User: A tyrosine on one of the target's helices sits amid the leucines of this site, where a 65-residue minibinder is modelled. The target is a polymerase beta nucleotidyltransferase domain-containing protein from Candidatus Aminicenantes bacterium.

Target: MKALQEAKKLSIVLAKEFPYERAYLFGSVLKKGRFTRHSDIDIVIKDLDETLFLKAYAFLLGKSNFPVDLKPWELLDEHARKKVEGEGVVLDGEG

Starting binder: SNEQIAELRRVFKALAEKTKQQLLEQDPDATEDDLREIERFFDRMFNRSLRTYDEYRDLFREKRQ

Modelled complex:
């Protein structure tokens, strides 16, 4: 299963259990290369309550067939935010 | 909380074990070094997740007000 399709499926189940504004697929999974079984799914999530972060991460990883790196958008500086918005794929939880 | 950290660690370890098992099924020449590299990869990811959590939590603590 392609990493993009996995990320979209994960976003659907995540949105059903946890409130947040938006998630983006971003990072190495969007770039071709020789990295295969060590690639993680990089997800940037906006407006997830910090008290829910660990629970949401464990939930997400428990549903995944690939390693997932979950990063709050709020921790990104302005440059990184622009890159995520311009290069990332929005994961809207509805497909 | 410590319970949430333990749960996250457990899930990372479960995925690491699943990944090692899949490698052994797909590649009869897989070595102990290959399995250790998978373990190290997931350990690095778990440790990164804790640093991310600490940073996110610090962003919202009252001392930042």
């Amino acid at each position: 299963m392609k990493a993009l399709q996995e990320a979209k499926k994960l976003s659907i189940v995540l949105a059903k259990e946890f409130p947040y504004e938006r998630a983006y697929l971003f990072g190495s999974v969007l770039k071709k290369g020789r990295f295969t079984r060590h690639s993680d799914i990089d997800i940037v999530i906006k407006d997830l309550d910090e008290t829910l972060f660990l629970k949401a991460y464990a939930f997400l990883l428990g549903k995944s067939n690939f390693p997932v790196d979950l990063k709050p958008w709020e921790l990104l500086d302005e440059h990184a935010r622009k890159k995520v918005e311009g290069e990332g794929v929005v994961l809207d939880g509805e497909g | 909380s410590n319970e949430q950290i333990a749960e996250l660690r457990r899930v990372f370890k479960a995925l690491a074990e699943k990944t090692k098992q899949q490698l052994l099924e797909q590649d009869p020449d897989a070595t102990e070094d290959d399995l250790r590299e998978i373990e190290r990869f997931f350990d690095r990811m778990f440790n990164r997740s804790l640093r991310t959590y600490d940073e996110y939590r610090d962003l919202f603590r009252e001392k930042r007000q």

How do they meet?

Reply: All structures and outcomes here are computed, with no experiment behind them. On the binder's first helix, L8, V11 and F12 cover the patch formed by target Y57, A58 and L61. On its second, M45 lies against a target strand, R48 pairs with target D40 and D69, and Y56 nestles among target L48, E50, F53, P72 and L75. This binder is the current lead.

User: Is D54->Y a downgrade?

Reply: No, it is predicted to be a lateral move, and the current lead stays. Neither side chain makes steady contact with the target from this spot on the second helix.

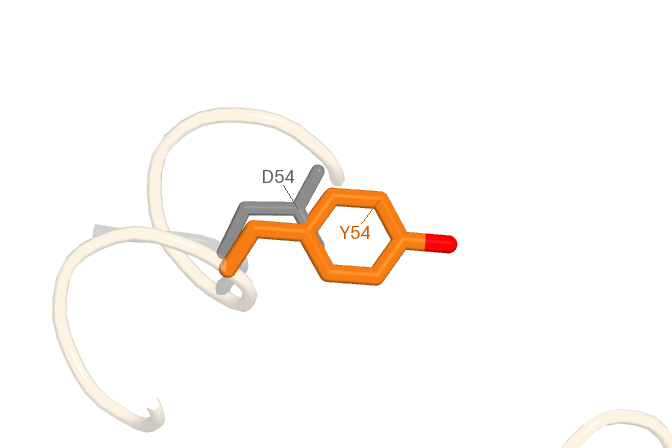
Binder D54->Y, old side chain gray and new orange, with no target residue (blue in close-ups) near enough to draw. Throughout, dashed lines are the polar contacts of just the one model drawn; a bond that most other predictions lack is treated as absent in the text.

User: Say what I5->V/F12->L/I38->V/F60->S does to the interaction.

Reply: The predicted interaction holds, and the mutations are not kept. Binder L12 still reaches target L61 but loses Y57, and binder M45 leaves target V68 and D69. A new hydrogen bond from binder Q4 to the backbone of target T51 may compensate.

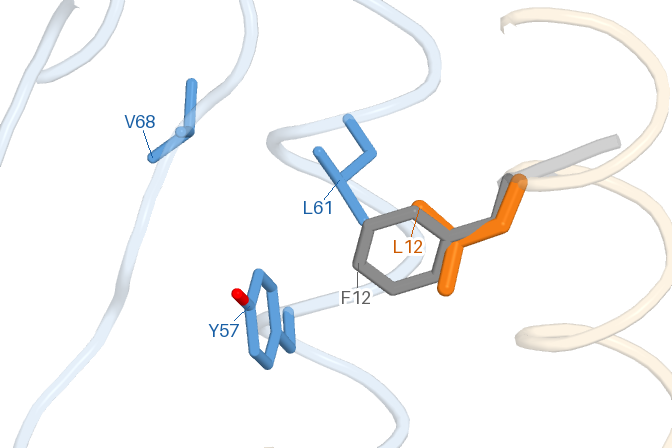
Binder F12->L with target Y57, L61 and V68.

User: What does E37->S do to the strength of the complex?

Reply: Nothing notable in the prediction, so the current lead stands. Neither residue steadily touches the target. Elsewhere, binder F41 gains target S39 while binder M45 loses target V68.

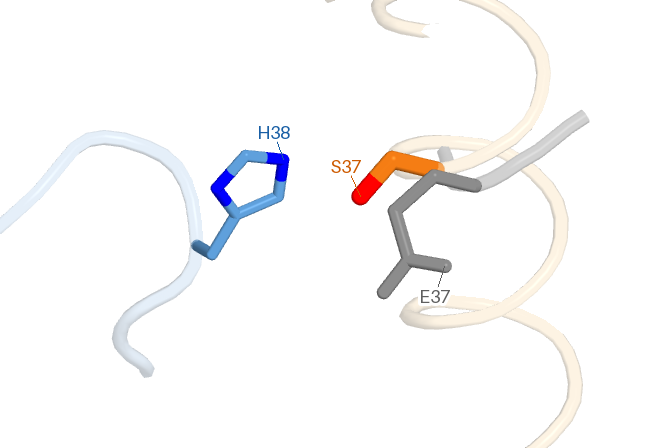
Binder E37->S near target H38.

User: Following E7->D/L8->M/F60->W, how does the design compare with the current lead?

Reply: It is predicted to bind far worse. Binder M8 keeps target Y57 and A58 and adds L54, binder W60 adds target D49, and binder D7 loses a marginal touch on target A58. These contacts do not explain the drop.

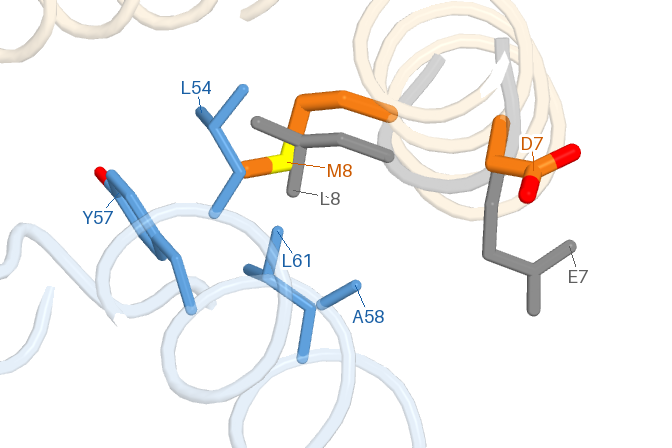
Binder L8->M/E7->D with target L54, Y57, A58 and L61.

User: L8->G/F41->M/R48->M/R57->K would impair recognition. True?

Reply: True, predicted recognition suffers greatly, and no reliable pose emerges. Glycine removes the side chain resting on target Y57 and A58, and binder M48 lacks the charge to pair with target D40 and D69. Either could matter, but neither is isolated.

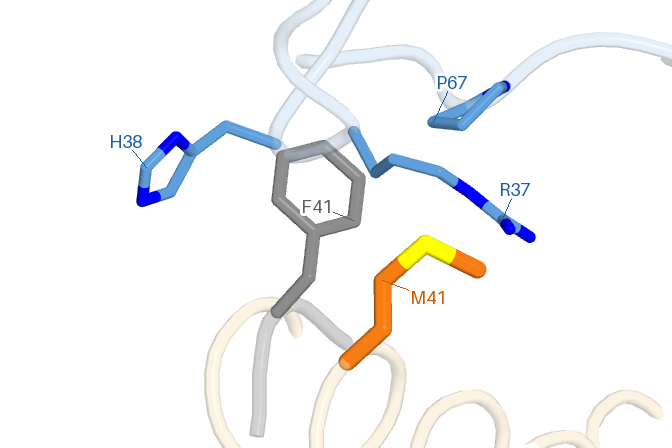
Binder F41->M with target R37, H38 and P67.

User: Tell me plainly whether F12->H helps or harms binding.

Reply: Neither, by the prediction, and it is not kept. Histidine retains target L61 but loses Y57, while binder M45 slips off target P67. Binder position 12 apparently need not touch that tyrosine.

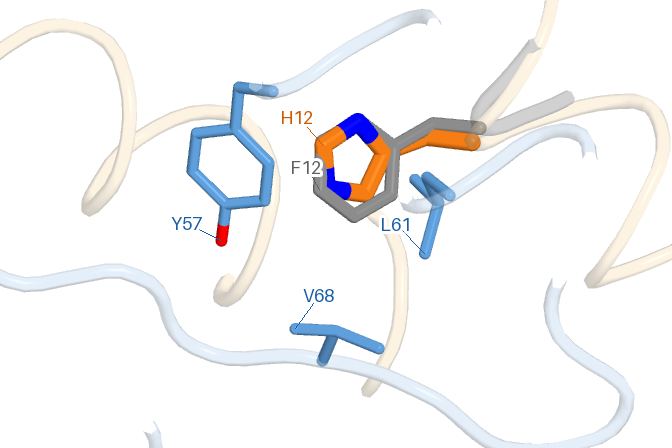
Binder F12->H with target Y57, L61 and V68.

User: Should L23->T/E55->M/Y56->K count as a downgrade?

Reply: Yes, a large predicted one, leaving the binder's placement uncertain. Binder Y56 offers broad packing and hydrogen bonds to target E74 and the L48 backbone. Losing that may hurt, though the other mutations also alter residues touching target R37 and L75.

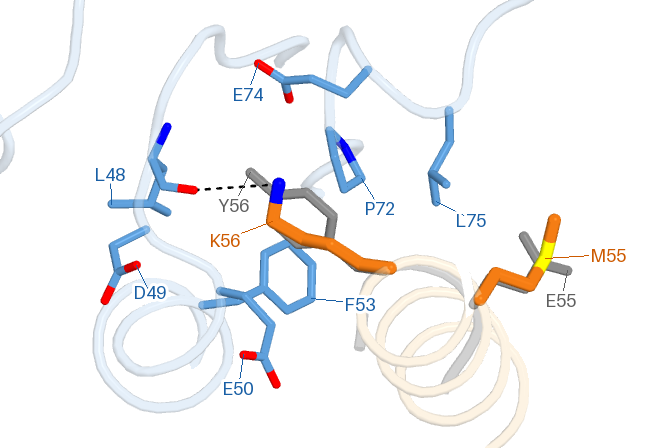
Binder Y56->K/E55->M with target E50, F53, P72, E74 and L75.

User: What happens to the interaction with Q4->N/I5->Y/S49->Y/Y53->V?

Reply: It is predicted to loosen sharply, with no dependable structure. The small binder S49 sits against target Y57, where a tyrosine may not fit, and valine removes the binder ring lying on target F53 and L54. Both explanations are inferences.

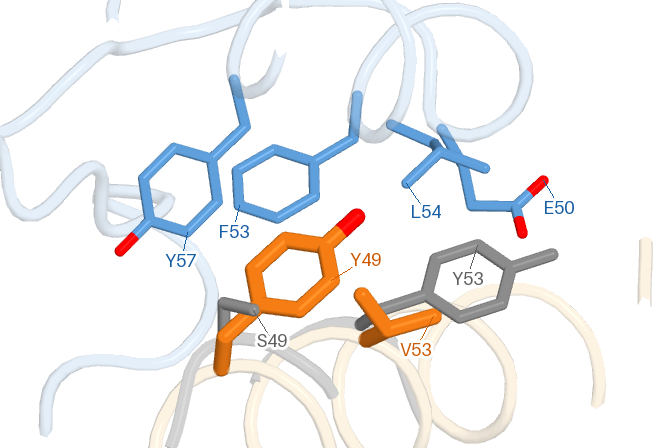
Binder S49->Y/Y53->V with target E50, F53, L54 and Y57.

User: How does F12->W/F42->I/Y53->V/Y56->W affect the strength of the complex?

Reply: It greatly weakens the modelled complex. Binder W56 lacks the tyrosine's hydrogen bonds, and binder I42 loses target P67. The pose shifts, with binder W12 spreading over target Y57 and A58 while binder L8 moves to target L54 and K55. The bulky ring may be displacing the leucine.

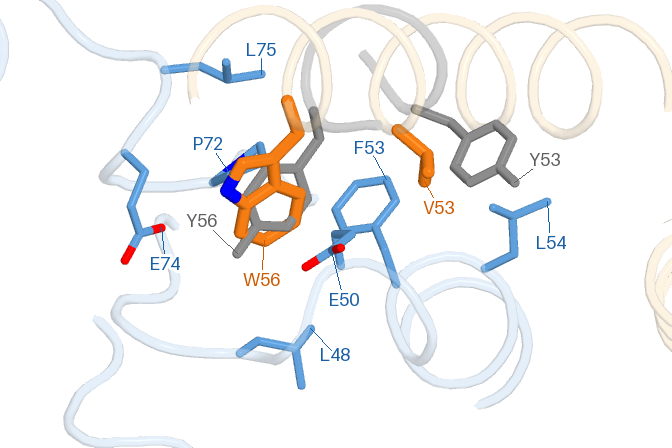
Binder Y56->W/Y53->V with target E50, F53, L54, P72 and E74.

User: With L15->A, how does binding compare with the current lead?

Reply: It is predicted to be comparable, so leucine stays. This first-helix position trades target N65 for L61, and binder Q4 picks up target K55.

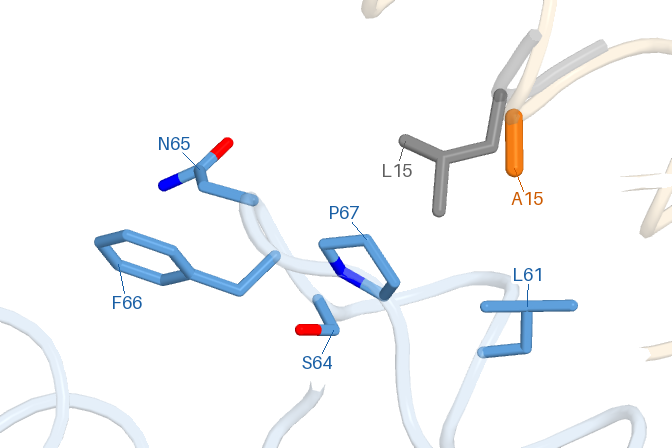
Binder L15->A with target L61, S64, N65, F66 and P67.

User: Is it true that F12->Y/T52->W/Y53->V would impair recognition?

Reply: Yes, severely in the prediction, which settles on no trustworthy pose. Tryptophan adds bulk where binder T52 meets target F53 and P72, and valine removes the neighboring binder ring. Every design so far with Y53->V fares badly, though always alongside other mutations.

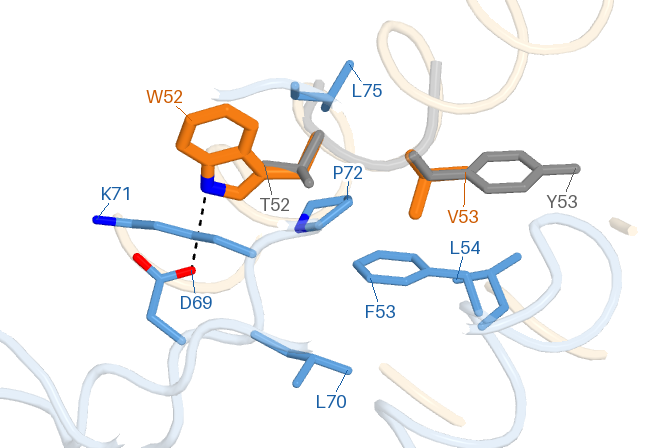
Binder T52->W/Y53->V with target F53, L54, D69 and P72.

User: Does V11->A help or harm?

Reply: It helps predicted binding, and this design becomes the current lead. Valine touches target L61, whereas alanine touches both A58 and L61. The smaller side chain may let the helices sit closer, and alanine also suits a helix better than branched valine.

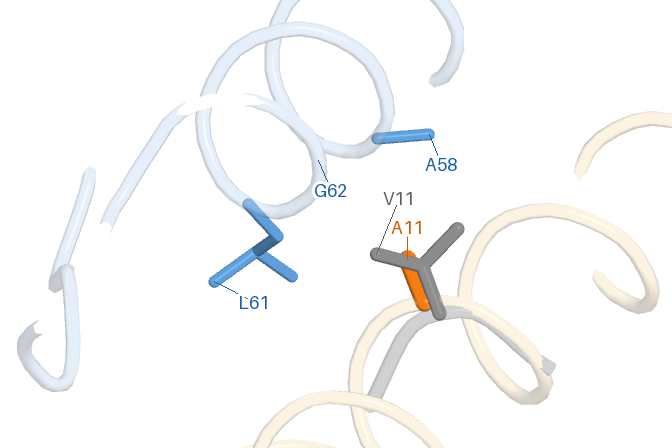
Binder V11->A with target A58, L61 and G62.

User: Is Q4->D/F41->M/E55->R a downgrade from the current lead?

Reply: No, a predicted upgrade, and all are carried forward. Binder D4 keeps its packing against target L54 and K55 and adds a salt bridge to that lysine. Binder M41 retains target F35 but loses P67, and binder R55 stays on target L75. The charge pair is a plausible cause, though not isolated.

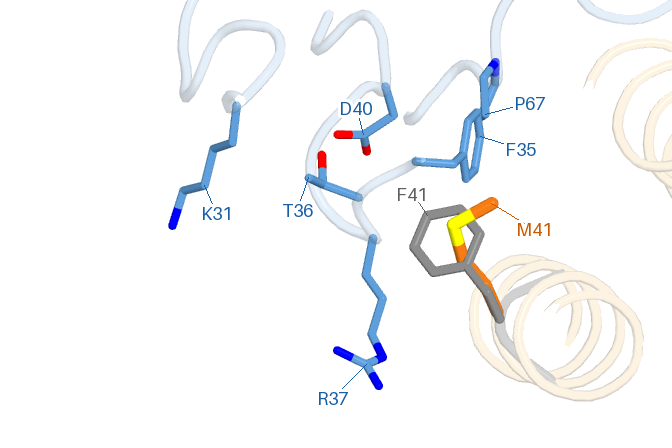
Binder F41->M with target F35, R37, D40 and P67.

User: Say what S1->P/Y53->F/Y56->R/F60->A does to the interaction.

Reply: It tightens the predicted interaction, making this the current lead. Binder R56 gives up target F53, L75 and the L48 backbone, but turns a hydrogen bond with target E74 into a salt bridge. Binder F53 keeps a ring on target F53 and L54, binder A60 still meets target E50, and binder P1 only grazes target L54. Arginine plausibly suits this acidic edge, though the credit belongs to the set.

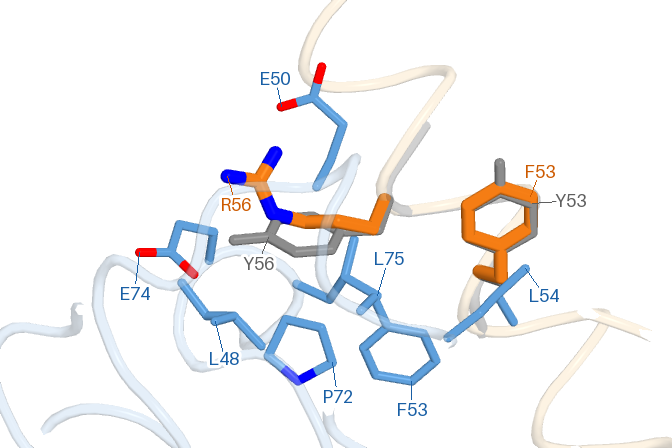
Binder Y56->R/Y53->F with target E50, F53, L54, P72 and E74.

User: What does F12->Y/L15->A/M45->E do to the strength of the complex?

Reply: It weakens the computed complex. Binder Y12 gains a hydrogen bond to target Y57, but binder A15 loses target N65 and binder E45 loses target P67 and V68. Since L15->A alone is tolerated earlier, suspicion falls on glutamate, a poor match for nonpolar residues beside target D69.

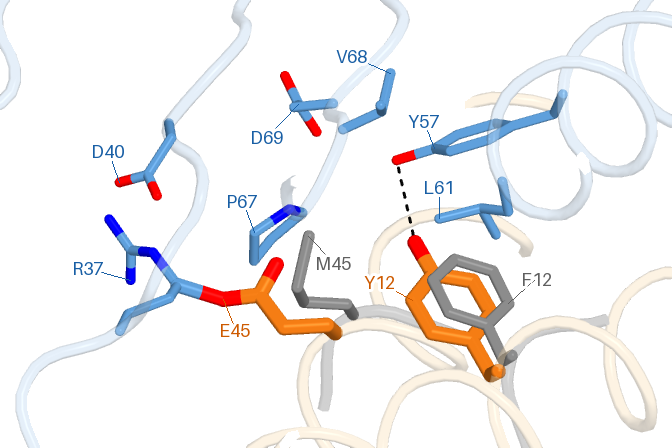
Binder F12->Y/M45->E with target Y57, L61, P67, V68 and D69.

User: Following P1->M/L8->F/S49->F, how does the binder compare?

Reply: It is expected to bind far worse than the current lead and cannot be placed with confidence. Binder L8 and S49 meet target Y57 from different helices, so rings at both positions may overcrowd it.

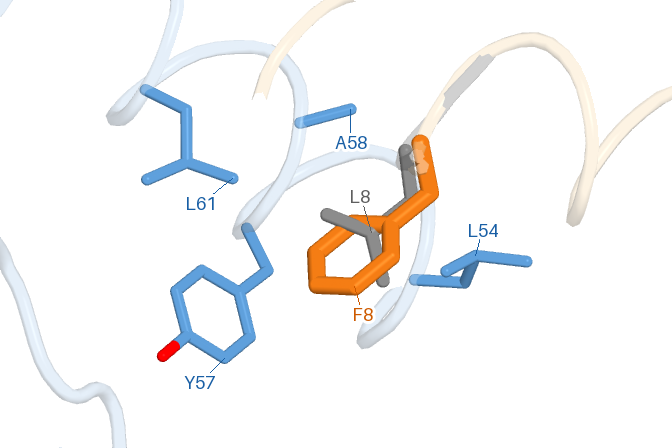
Binder L8->F with target L54, Y57, A58 and L61.

User: D34->F/T52->Y/R56->I would impair recognition. True?

Reply: Not true; predicted recognition stays steady, and the current lead remains. Binder Y52 adds target D69, L70, K71 and L75, with a hydrogen bond to D69. Binder I56 trades the salt bridge to target E74 for packing on target F53 and L75, while binder F34 loses target F35. Gains and losses may cancel.

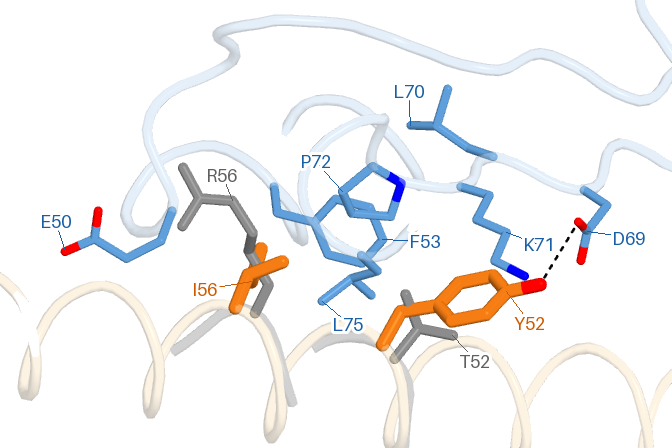
Binder T52->Y/R56->I with target F53, D69, P72, E74 and L75.

User: Plainly, does I5->R/E37->N/L59->Q help or harm?

Reply: Neither, as predicted, so none is kept. Binder Q59 loses target L75 but hydrogen-bonds to the E74 backbone, while binder R56 picks up target L75. Binder N37 leaves target F35, and binder R5 remains at the fringe.

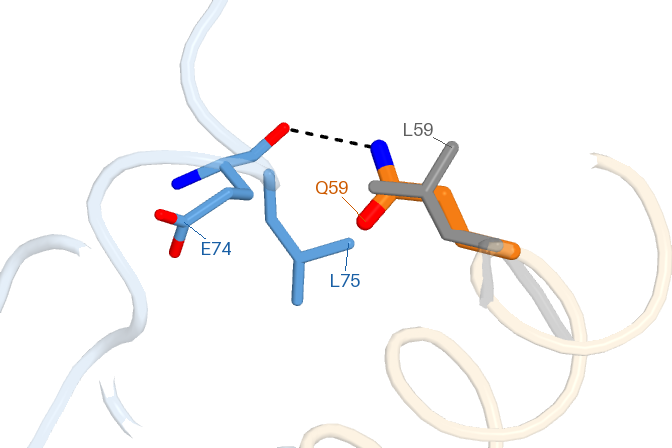
Binder L59->Q with target E74 and L75.

User: Should L8->K be considered a downgrade?

Reply: Yes, a large one in the prediction, with no credible pose. Leucine covers target Y57 and A58, and burying a charge there is probably costly. This time the loss traces to a single mutation.

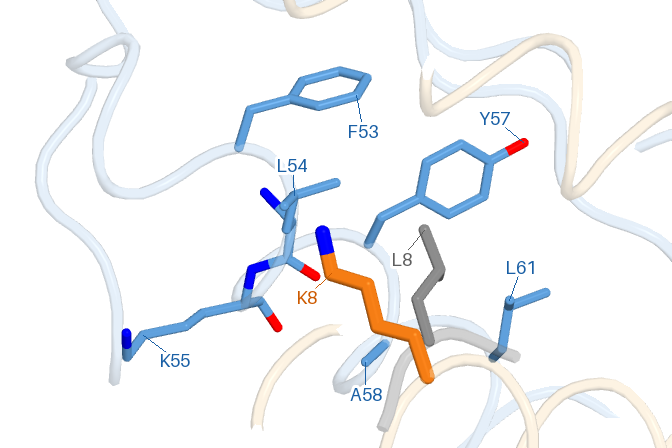
Binder L8->K laid onto the earlier design's pose, with target L54, Y57, A58 and L61.

User: Which design is best overall?

Reply: The one carrying S1->P/Q4->D/V11->A/F41->M/Y53->F/E55->R/Y56->R/F60->A. It is predicted to bind far better than the start, with a confidently modelled interface.

Final binder: PNEDIAELRRAFKALAEKTKQQLLEQDPDATEDDLREIERMFDRMFNRSLRTFDRRRDLAREKRQ

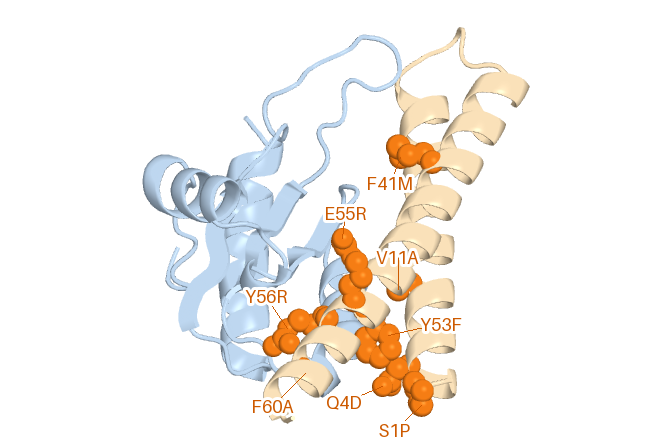
The final complex, target pale blue and binder pale orange, with side chains that differ from the start as orange spheres.

User: What does this target want from a binder?

Reply: The predictions favor a closely fitting nonpolar center over target F53, L54, Y57, A58 and L61. The clearest evidence is for leucine at binder position 8 and a small alanine at 11. Grouped mutations also suggest keeping binder position 49 small, 53 aromatic, and 45 nonpolar against target P67 and V68.

Around that center, they favor complementary charges: binder D4 against target K55, binder R48 against target D69, and binder R56 against target E74, though none is tested alone. Isoleucine at binder 56 is tolerated in a design with tyrosine at 52, while the design with lysine at 56 fares badly, so positive charge is no guarantee. Binder position 12 accepts leucine or histidine, and 15, 37 and 54 each tolerate a lone mutation.

Above all, the predictions argue against lysine at binder position 8. More tentatively, they disfavor other replacements of that leucine, large rings crowding target Y57, valine at binder 53 and glutamate at binder 45.